Biochemist: What is the starting design, and how does it sit? I have a nanobody and the ribosome assembly protein YhbY from Gammaproteobacteria, each numbered sequentially along its chain rather than by an antibody scheme.

Target: MSLTAAQKKTLRSVGHILNPVVRIGDKGLTEGVMGELERALTDHELIKISIAGAERDERAEIIQHLLKQSGAELVQSIGKTALLYRHNPKADPRLSNVARYTQ

Starting nanobody: QVQLVESGGGLVQAGGSLRLSCAASGYTIDDYIVGWFRQAPGKEREGVAAMAVKEGSTLYADSVKGRFTISRDKGKNTVYLQMDSLKPEDTATYYCAAVEDSDGIDGELHWGQGTQVTVSS

Computed backbone of the complex, before any changes:
């Protein structure tokens, strides 16, 4: 299930035009945030998140924790945003940012 | 160091066309993903098109697909957005932005200052 280099390149291009859909605030990875993340990854496969209220090292730790918990891959991080990917073989092609932009 | 300058905006009637330019300086755009974004007052900025400049691969938001075309001129270090069949809802400030197209995880986003496009009905 790991992405090839070519696939990651394509996902970075798609991610460039996405808006963040999950915001991680000062309270970190709450149960609510993890629920939103799970739904977003399931529906869209490729999502952008924003991480507010944390310094660079703390953001890196938050990202590592959420990757471990969700099984997503980190495609790219830019400032306070991160681009995450998790394949869903049952994803609706009209909701998947992968299917919508790579067709 | 890296600078992006948009140009080509203006006032145009519905059904008309404009070509926007995003001229880069500081180094070659070949190593970048360049995107076009737009933001109308009071609305969220939205991405409309992007290109991985080295390979020339492109992608478009559904709202502009078939009407907008992103292209490049590597010799001029410039990316273009051809906007055809313009509609009043395309009215916005248009920005280009670039991020290095590398295998590295971390990226830095560079924005232009924007160019206004106004489509009158």
């Amino acid at each position: 299930m790991s992405l090839t280099a070519a696939q990651k390149k394509t996902l970075r291009s798609v991610g460039h035009i996405l808006n963040p859909v999950v915001r991680i605030g000062d309270k970190g990875l709450t149960e609510g945030v993890m629920g939103e993340l799970e739904r977003a990854l399931t529906d869209h496969e490729l999502i952008k998140i924003s991480i507010a209220g944390a310094e660079r090292d703390e953001r890196a730790e938050i990202i590592q924790h959420l990757l471990k918990q969700s099984g997503a891959e980190l495609v790219q991080s830019i400032g306070k945003t991160a681009l995450l990917y998790r394949h869903n073989p049952k994803a609706d092609p009209r909701l998947s940012n992968v299917a919508r932009y790579t067709q | 160091q890296v600078q992006l300058v948009e140009s080509g905006g203006g006032l145009v009637q519905a059904g008309g066309s404009l070509r926007l330019s995003c001229a880069a300086s500081g180094y070659t755009i070949d190593d970048y993903i360049v995107g076009w974004f737009r933001q109308a007052p009071g609305k969220e900025r939205e991405g409309v098109a992007a290109m991985a400049v080295k390979e020339g691969s492109t992608l478009y938001a559904d709202s502009v697909k078939g009407r907008f075309t992103i292209s490049r001129d590597k010799g001029k270090n410039t990316v273009y957005l051809q906007m055809d069949s313009l509609k009043p809802e395309d009215t916005a400030t248009y920005y280009c932005a670039a991020v290095e197209d590398s295998d590295g995880i971390d990226g830095e986003l560079h924005w232009g200052q924007g160019t206004q496009v106004t489509v009158s009905s």

Structural biologist: Every structure and effect here is computed, reflecting how a model judges the interface, and nothing is measured. Binder I33, F37 and L59 cover the target helix around S13, H16 and I17, while the backbones of binder G35 and A97 hydrogen-bond to H16. CDR3 meets target R12 and the strand at S77, and binder D106 forms a salt bridge with target R56.

Biochemist: What does the first step, G35Q with G107D, do?

Structural biologist: It is predicted to impair binding severely. These glycines made backbone hydrogen bonds to target H16 and S77, respectively. No reliable pose emerges, so neither mutation can be singled out.

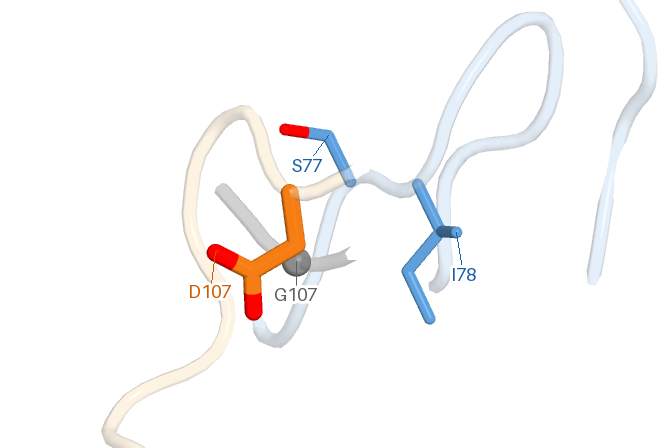
G107D near target S77 and I78, with the old side chain gray, the new one orange and target residues blue. In every panel, a dashed line is a polar contact in that particular model; the description keeps to bonds found in a majority of the models.

Biochemist: And L109K, in CDR3?

Structural biologist: That is predicted to be neutral, so the baseline stays. Leucine grazed target H16 and I78. Lysine packs on H16 and bonds to its backbone, but nears the like charge of target K48, and CDR3 loses bonds to S77. Gains and losses may cancel.

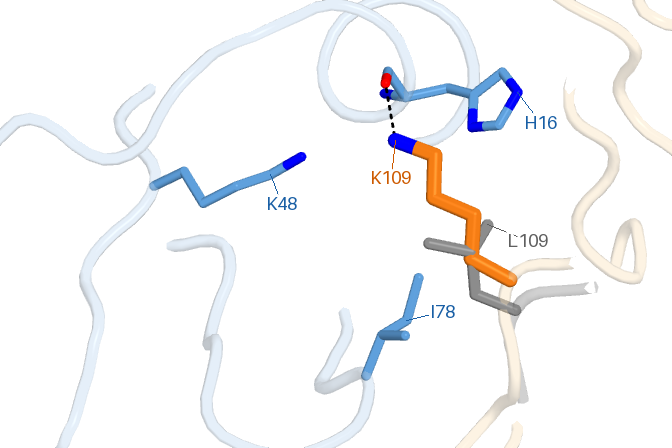
L109K with target H16, K48 and I78.

Biochemist: What about E100D with S102D?

Structural biologist: They rank about level and are not kept. Binder 100 loses only a faint touch on target Q76, and 102 still reaches target R12 through its backbone, which either side chain allows.

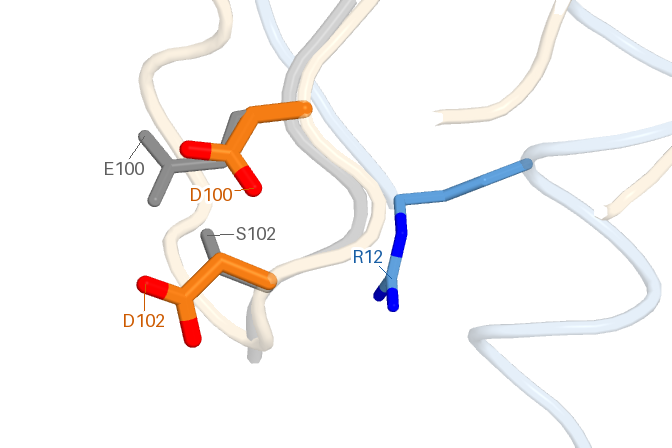
S102D and E100D with target R12.

Biochemist: G35Y with D106N?

Structural biologist: The pair ranks far worse, with no dependable pose. Bulk at binder 35 may crowd target H16, as it could have with glutamine, but asparagine also removes the charge that paired with target R56.

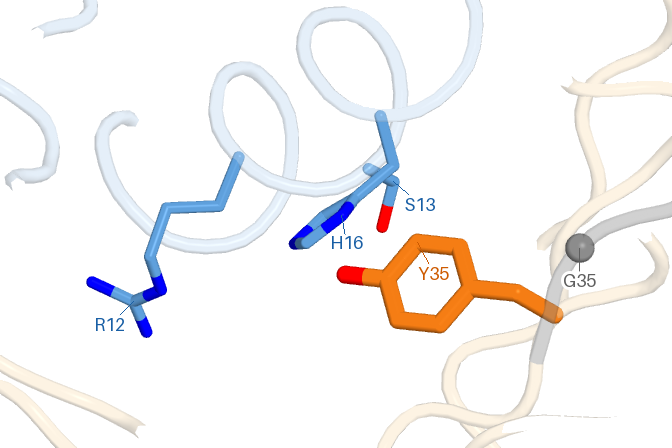
G35Y with target R12, S13 and H16.

Biochemist: How do I105V and D106Y fare?

Structural biologist: They are predicted to diminish binding. Valine keeps isoleucine's contacts with target L74 and S77. Tyrosine rests on S77 but gives up aspartate's hydrogen bond there and its R56 salt bridge, the likelier cost.

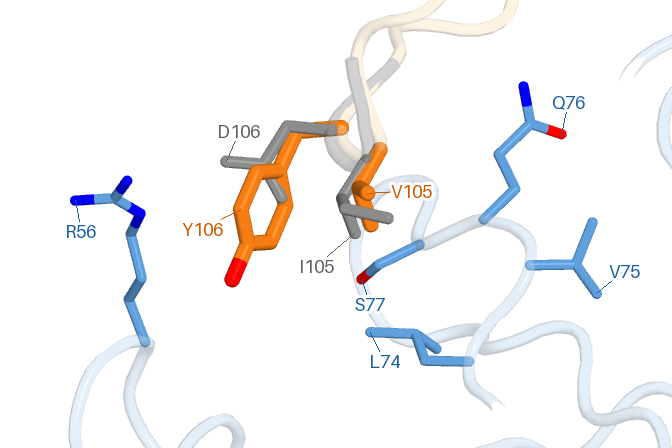
I105V and D106Y with target R56, L74, V75, Q76 and S77.

Biochemist: L59R with D101I?

Structural biologist: This step is predicted to be strongly deleterious, and the pose is uncertain. Binder L59, in CDR2, lay against target S13, V14 and I17, a largely nonpolar patch that may suit arginine poorly. Binder D101's salt bridge to target R12 is also forfeited, so the cause is unresolved.

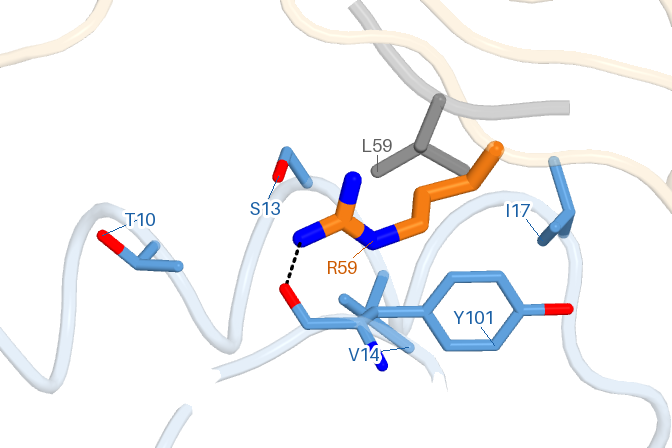
L59R with target T10, S13, V14, I17 and Y101.

Biochemist: D101L with G107D?

Structural biologist: Together they are predicted to improve binding, and become the baseline. Leucine gives up the R12 salt bridge and only brushes target K9 and R12. Binder D107 keeps its backbone bond to target S77 and adds a hydrogen bond to Q76, while binder G104 and D106 replace I105 in pairing with S77's backbone. That rearrangement may be the gain, though neither mutation is isolated. It also points toward G35Q as the first step's problem.

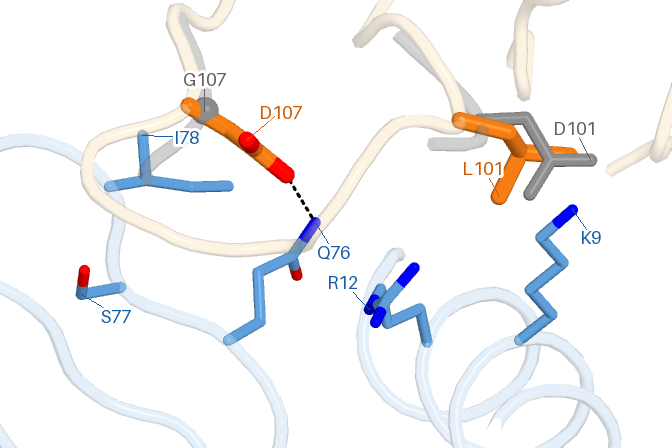
G107D and D101L with target K9, R12, Q76, S77 and I78.

Biochemist: A52L, in CDR2?

Structural biologist: It ranks better and is carried forward. Alanine hardly reached target S13, whereas leucine packs against S13 and K9, probably filling spare room beside the helix. Binder E55 also regains a K9 salt bridge lost in the previous step.

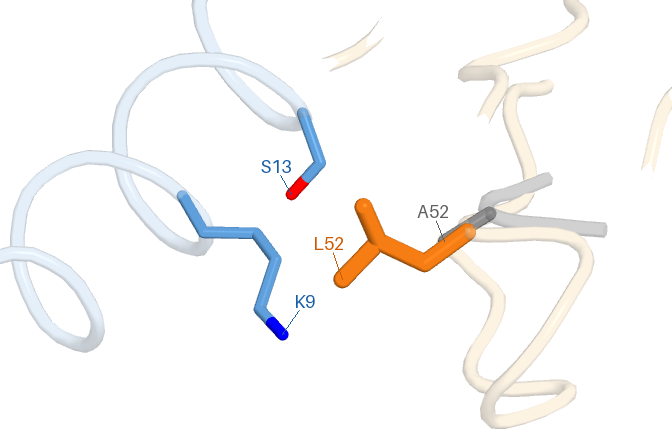
A52L with target K9 and S13.

Biochemist: V34M with I105Y?

Structural biologist: These are predicted to impair binding, and are dropped. Tyrosine turns a light touch on target L74 into packing, but methionine loses valine's slight contact with target H16. The bonds from binder G35 and A97 to H16 vanish, which may matter more.

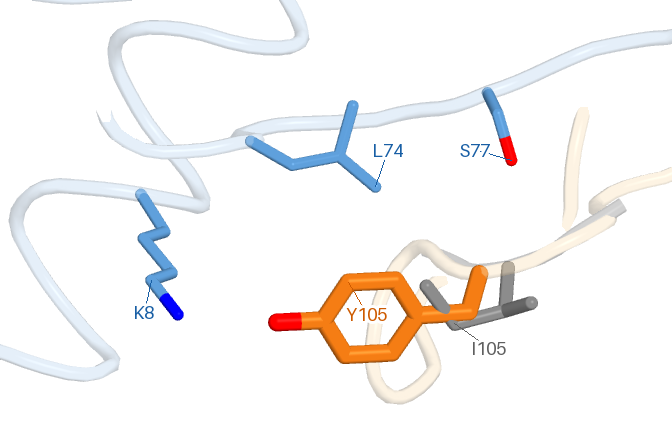
I105Y with target K8, L74 and S77.

Biochemist: I29S, in CDR1?

Structural biologist: It is predicted to boost binding and joins the baseline. Neither side chain holds a lasting contact with the target. Nearby binder D31 gains a salt bridge to target K9, so the effect may come indirectly through the loop's shape.

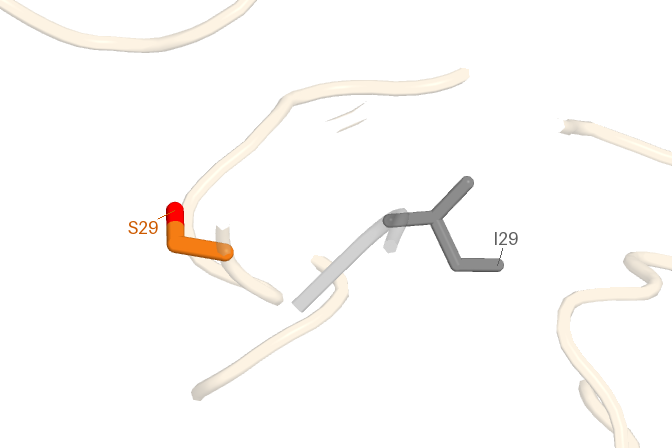
I29S, with the old binder overlaid on the new pose and no target residue close enough to draw.

Biochemist: L101D with D107Y?

Structural biologist: That ranks far worse. Aspartate at binder 101 adds salt bridges to target K9 and R12. Tyrosine, however, loses the Q76 hydrogen bond, and binder G104 lets go of target S77. The new charge pairs apparently cannot offset disruption along the strand.

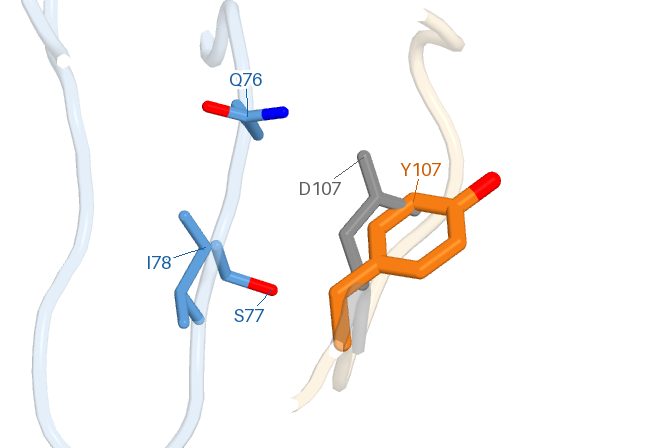
D107Y with target Q76, S77 and I78.

Biochemist: D107L alone?

Structural biologist: It is predicted to diminish binding sharply. Leucine packs on target R12 and Q76 but cannot hydrogen-bond through its side chain, and binder G104 and D106 lose their backbone pairing with S77. Nonpolar contact seems a poor substitute.

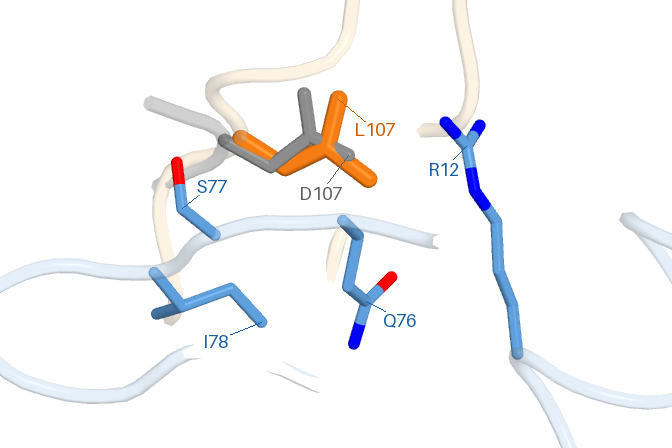
D107L with target R12, Q76, S77 and I78.

Biochemist: And D107N?

Structural biologist: Despite the similar shape, it is predicted to be highly deleterious. Asparagine leaves target Q76 for S77, I78 and G79, and the same two backbone pairings disappear. Aspartate's charge and its Q76 bond may hold the loop in register.

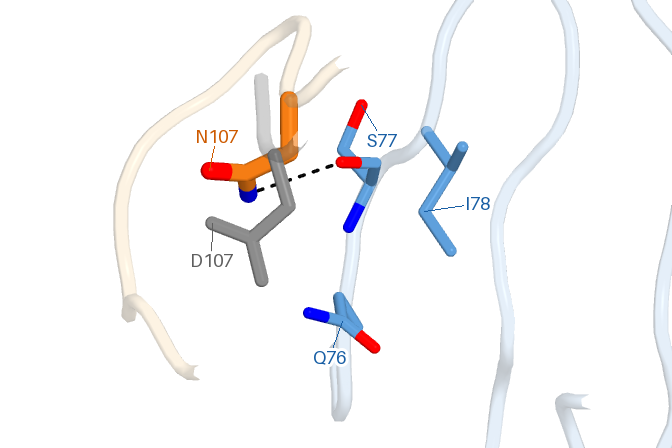
D107N with target Q76, S77 and I78.

Biochemist: What about D106E?

Structural biologist: It ranks worse. Glutamate keeps the target R56 salt bridge, but the backbone bonds from binder 106 and G104 to S77 go. The extra carbon probably displaces the loop, so charge alone seems insufficient.

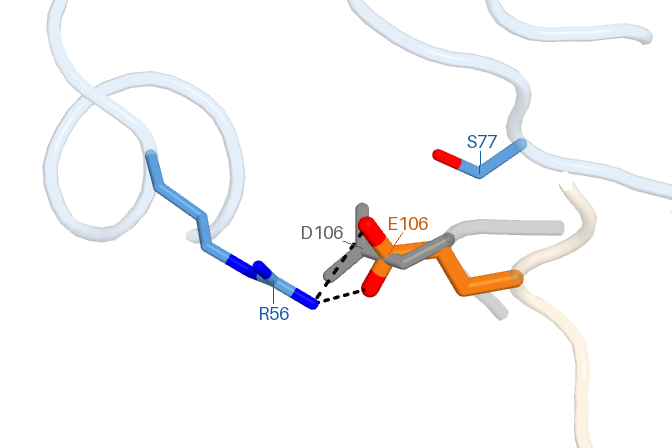
D106E with target R56 and S77.

Biochemist: D106T?

Structural biologist: Threonine is predicted to impair binding greatly. It loses the salt bridge and contacts target S77, I78 and G79. Binder D107 takes over R56 but abandons Q76 and S77, suggesting that the loop slips along the strand.

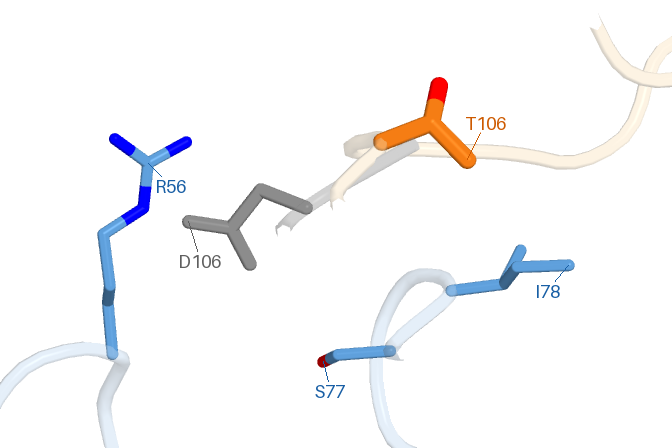
D106T with target R56, S77 and I78.

Biochemist: V34M by itself?

Structural biologist: This CDR1 mutation is predicted to be deleterious. Its faint contact with target H16 goes again, along with backbone bonds from binder G35 to H16 and binder R45 to target N19. Methionine may disturb how the nanobody sits on the helix, and could explain the earlier result with I105Y.

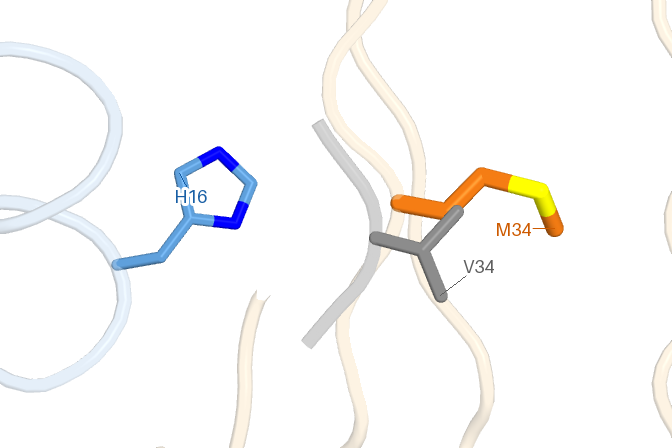
V34M with target H16.

Biochemist: G104D?

Structural biologist: It ranks worse than the baseline. Glycine paired with target S77's backbone; aspartate makes no stable contact, and binder D106's backbone releases S77 too. The loop may need glycine's flexibility here.

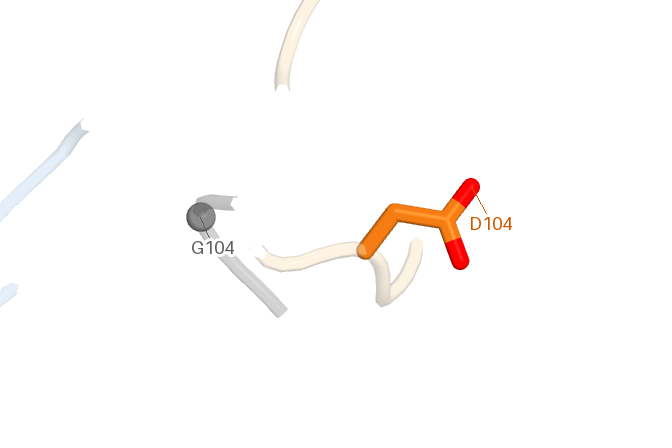
G104D, with the old binder overlaid on the new pose and no target residue close enough to draw.

Biochemist: Which design is best overall?

Structural biologist: The one carrying I29S, A52L, D101L and G107D. It ranks far better than the start, with a confidently predicted interface.

Final nanobody: QVQLVESGGGLVQAGGSLRLSCAASGYTSDDYIVGWFRQAPGKEREGVAAMLVKEGSTLYADSVKGRFTISRDKGKNTVYLQMDSLKPEDTATYYCAAVELSDGIDDELHWGQGTQVTVSS

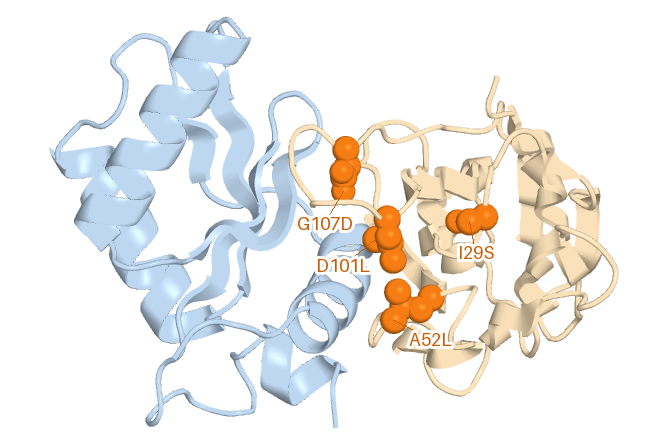
The final complex, with the target pale blue, the binder pale orange and side chains that differ from the start as orange spheres.

Biochemist: So what does this target want from a binder?

Structural biologist: Along the target helix, the predictions favor nonpolar packing from binder I33, F37, L52 and L59, with acidic D31 and E55 beside target K9. They favor keeping binder V34 and G35, where backbone meets target H16. Along the strand, they favor glycine at binder 104 and aspartates at 106 and 107, which pair with target S77 through their backbones while the aspartates reach R56 and Q76. They disfavor methionine at 34, probably bulk at 35, and longer or uncharged replacements for those aspartates. Extra packing or salt bridges are not expected to help when they cost the backbone bonds to H16 or S77.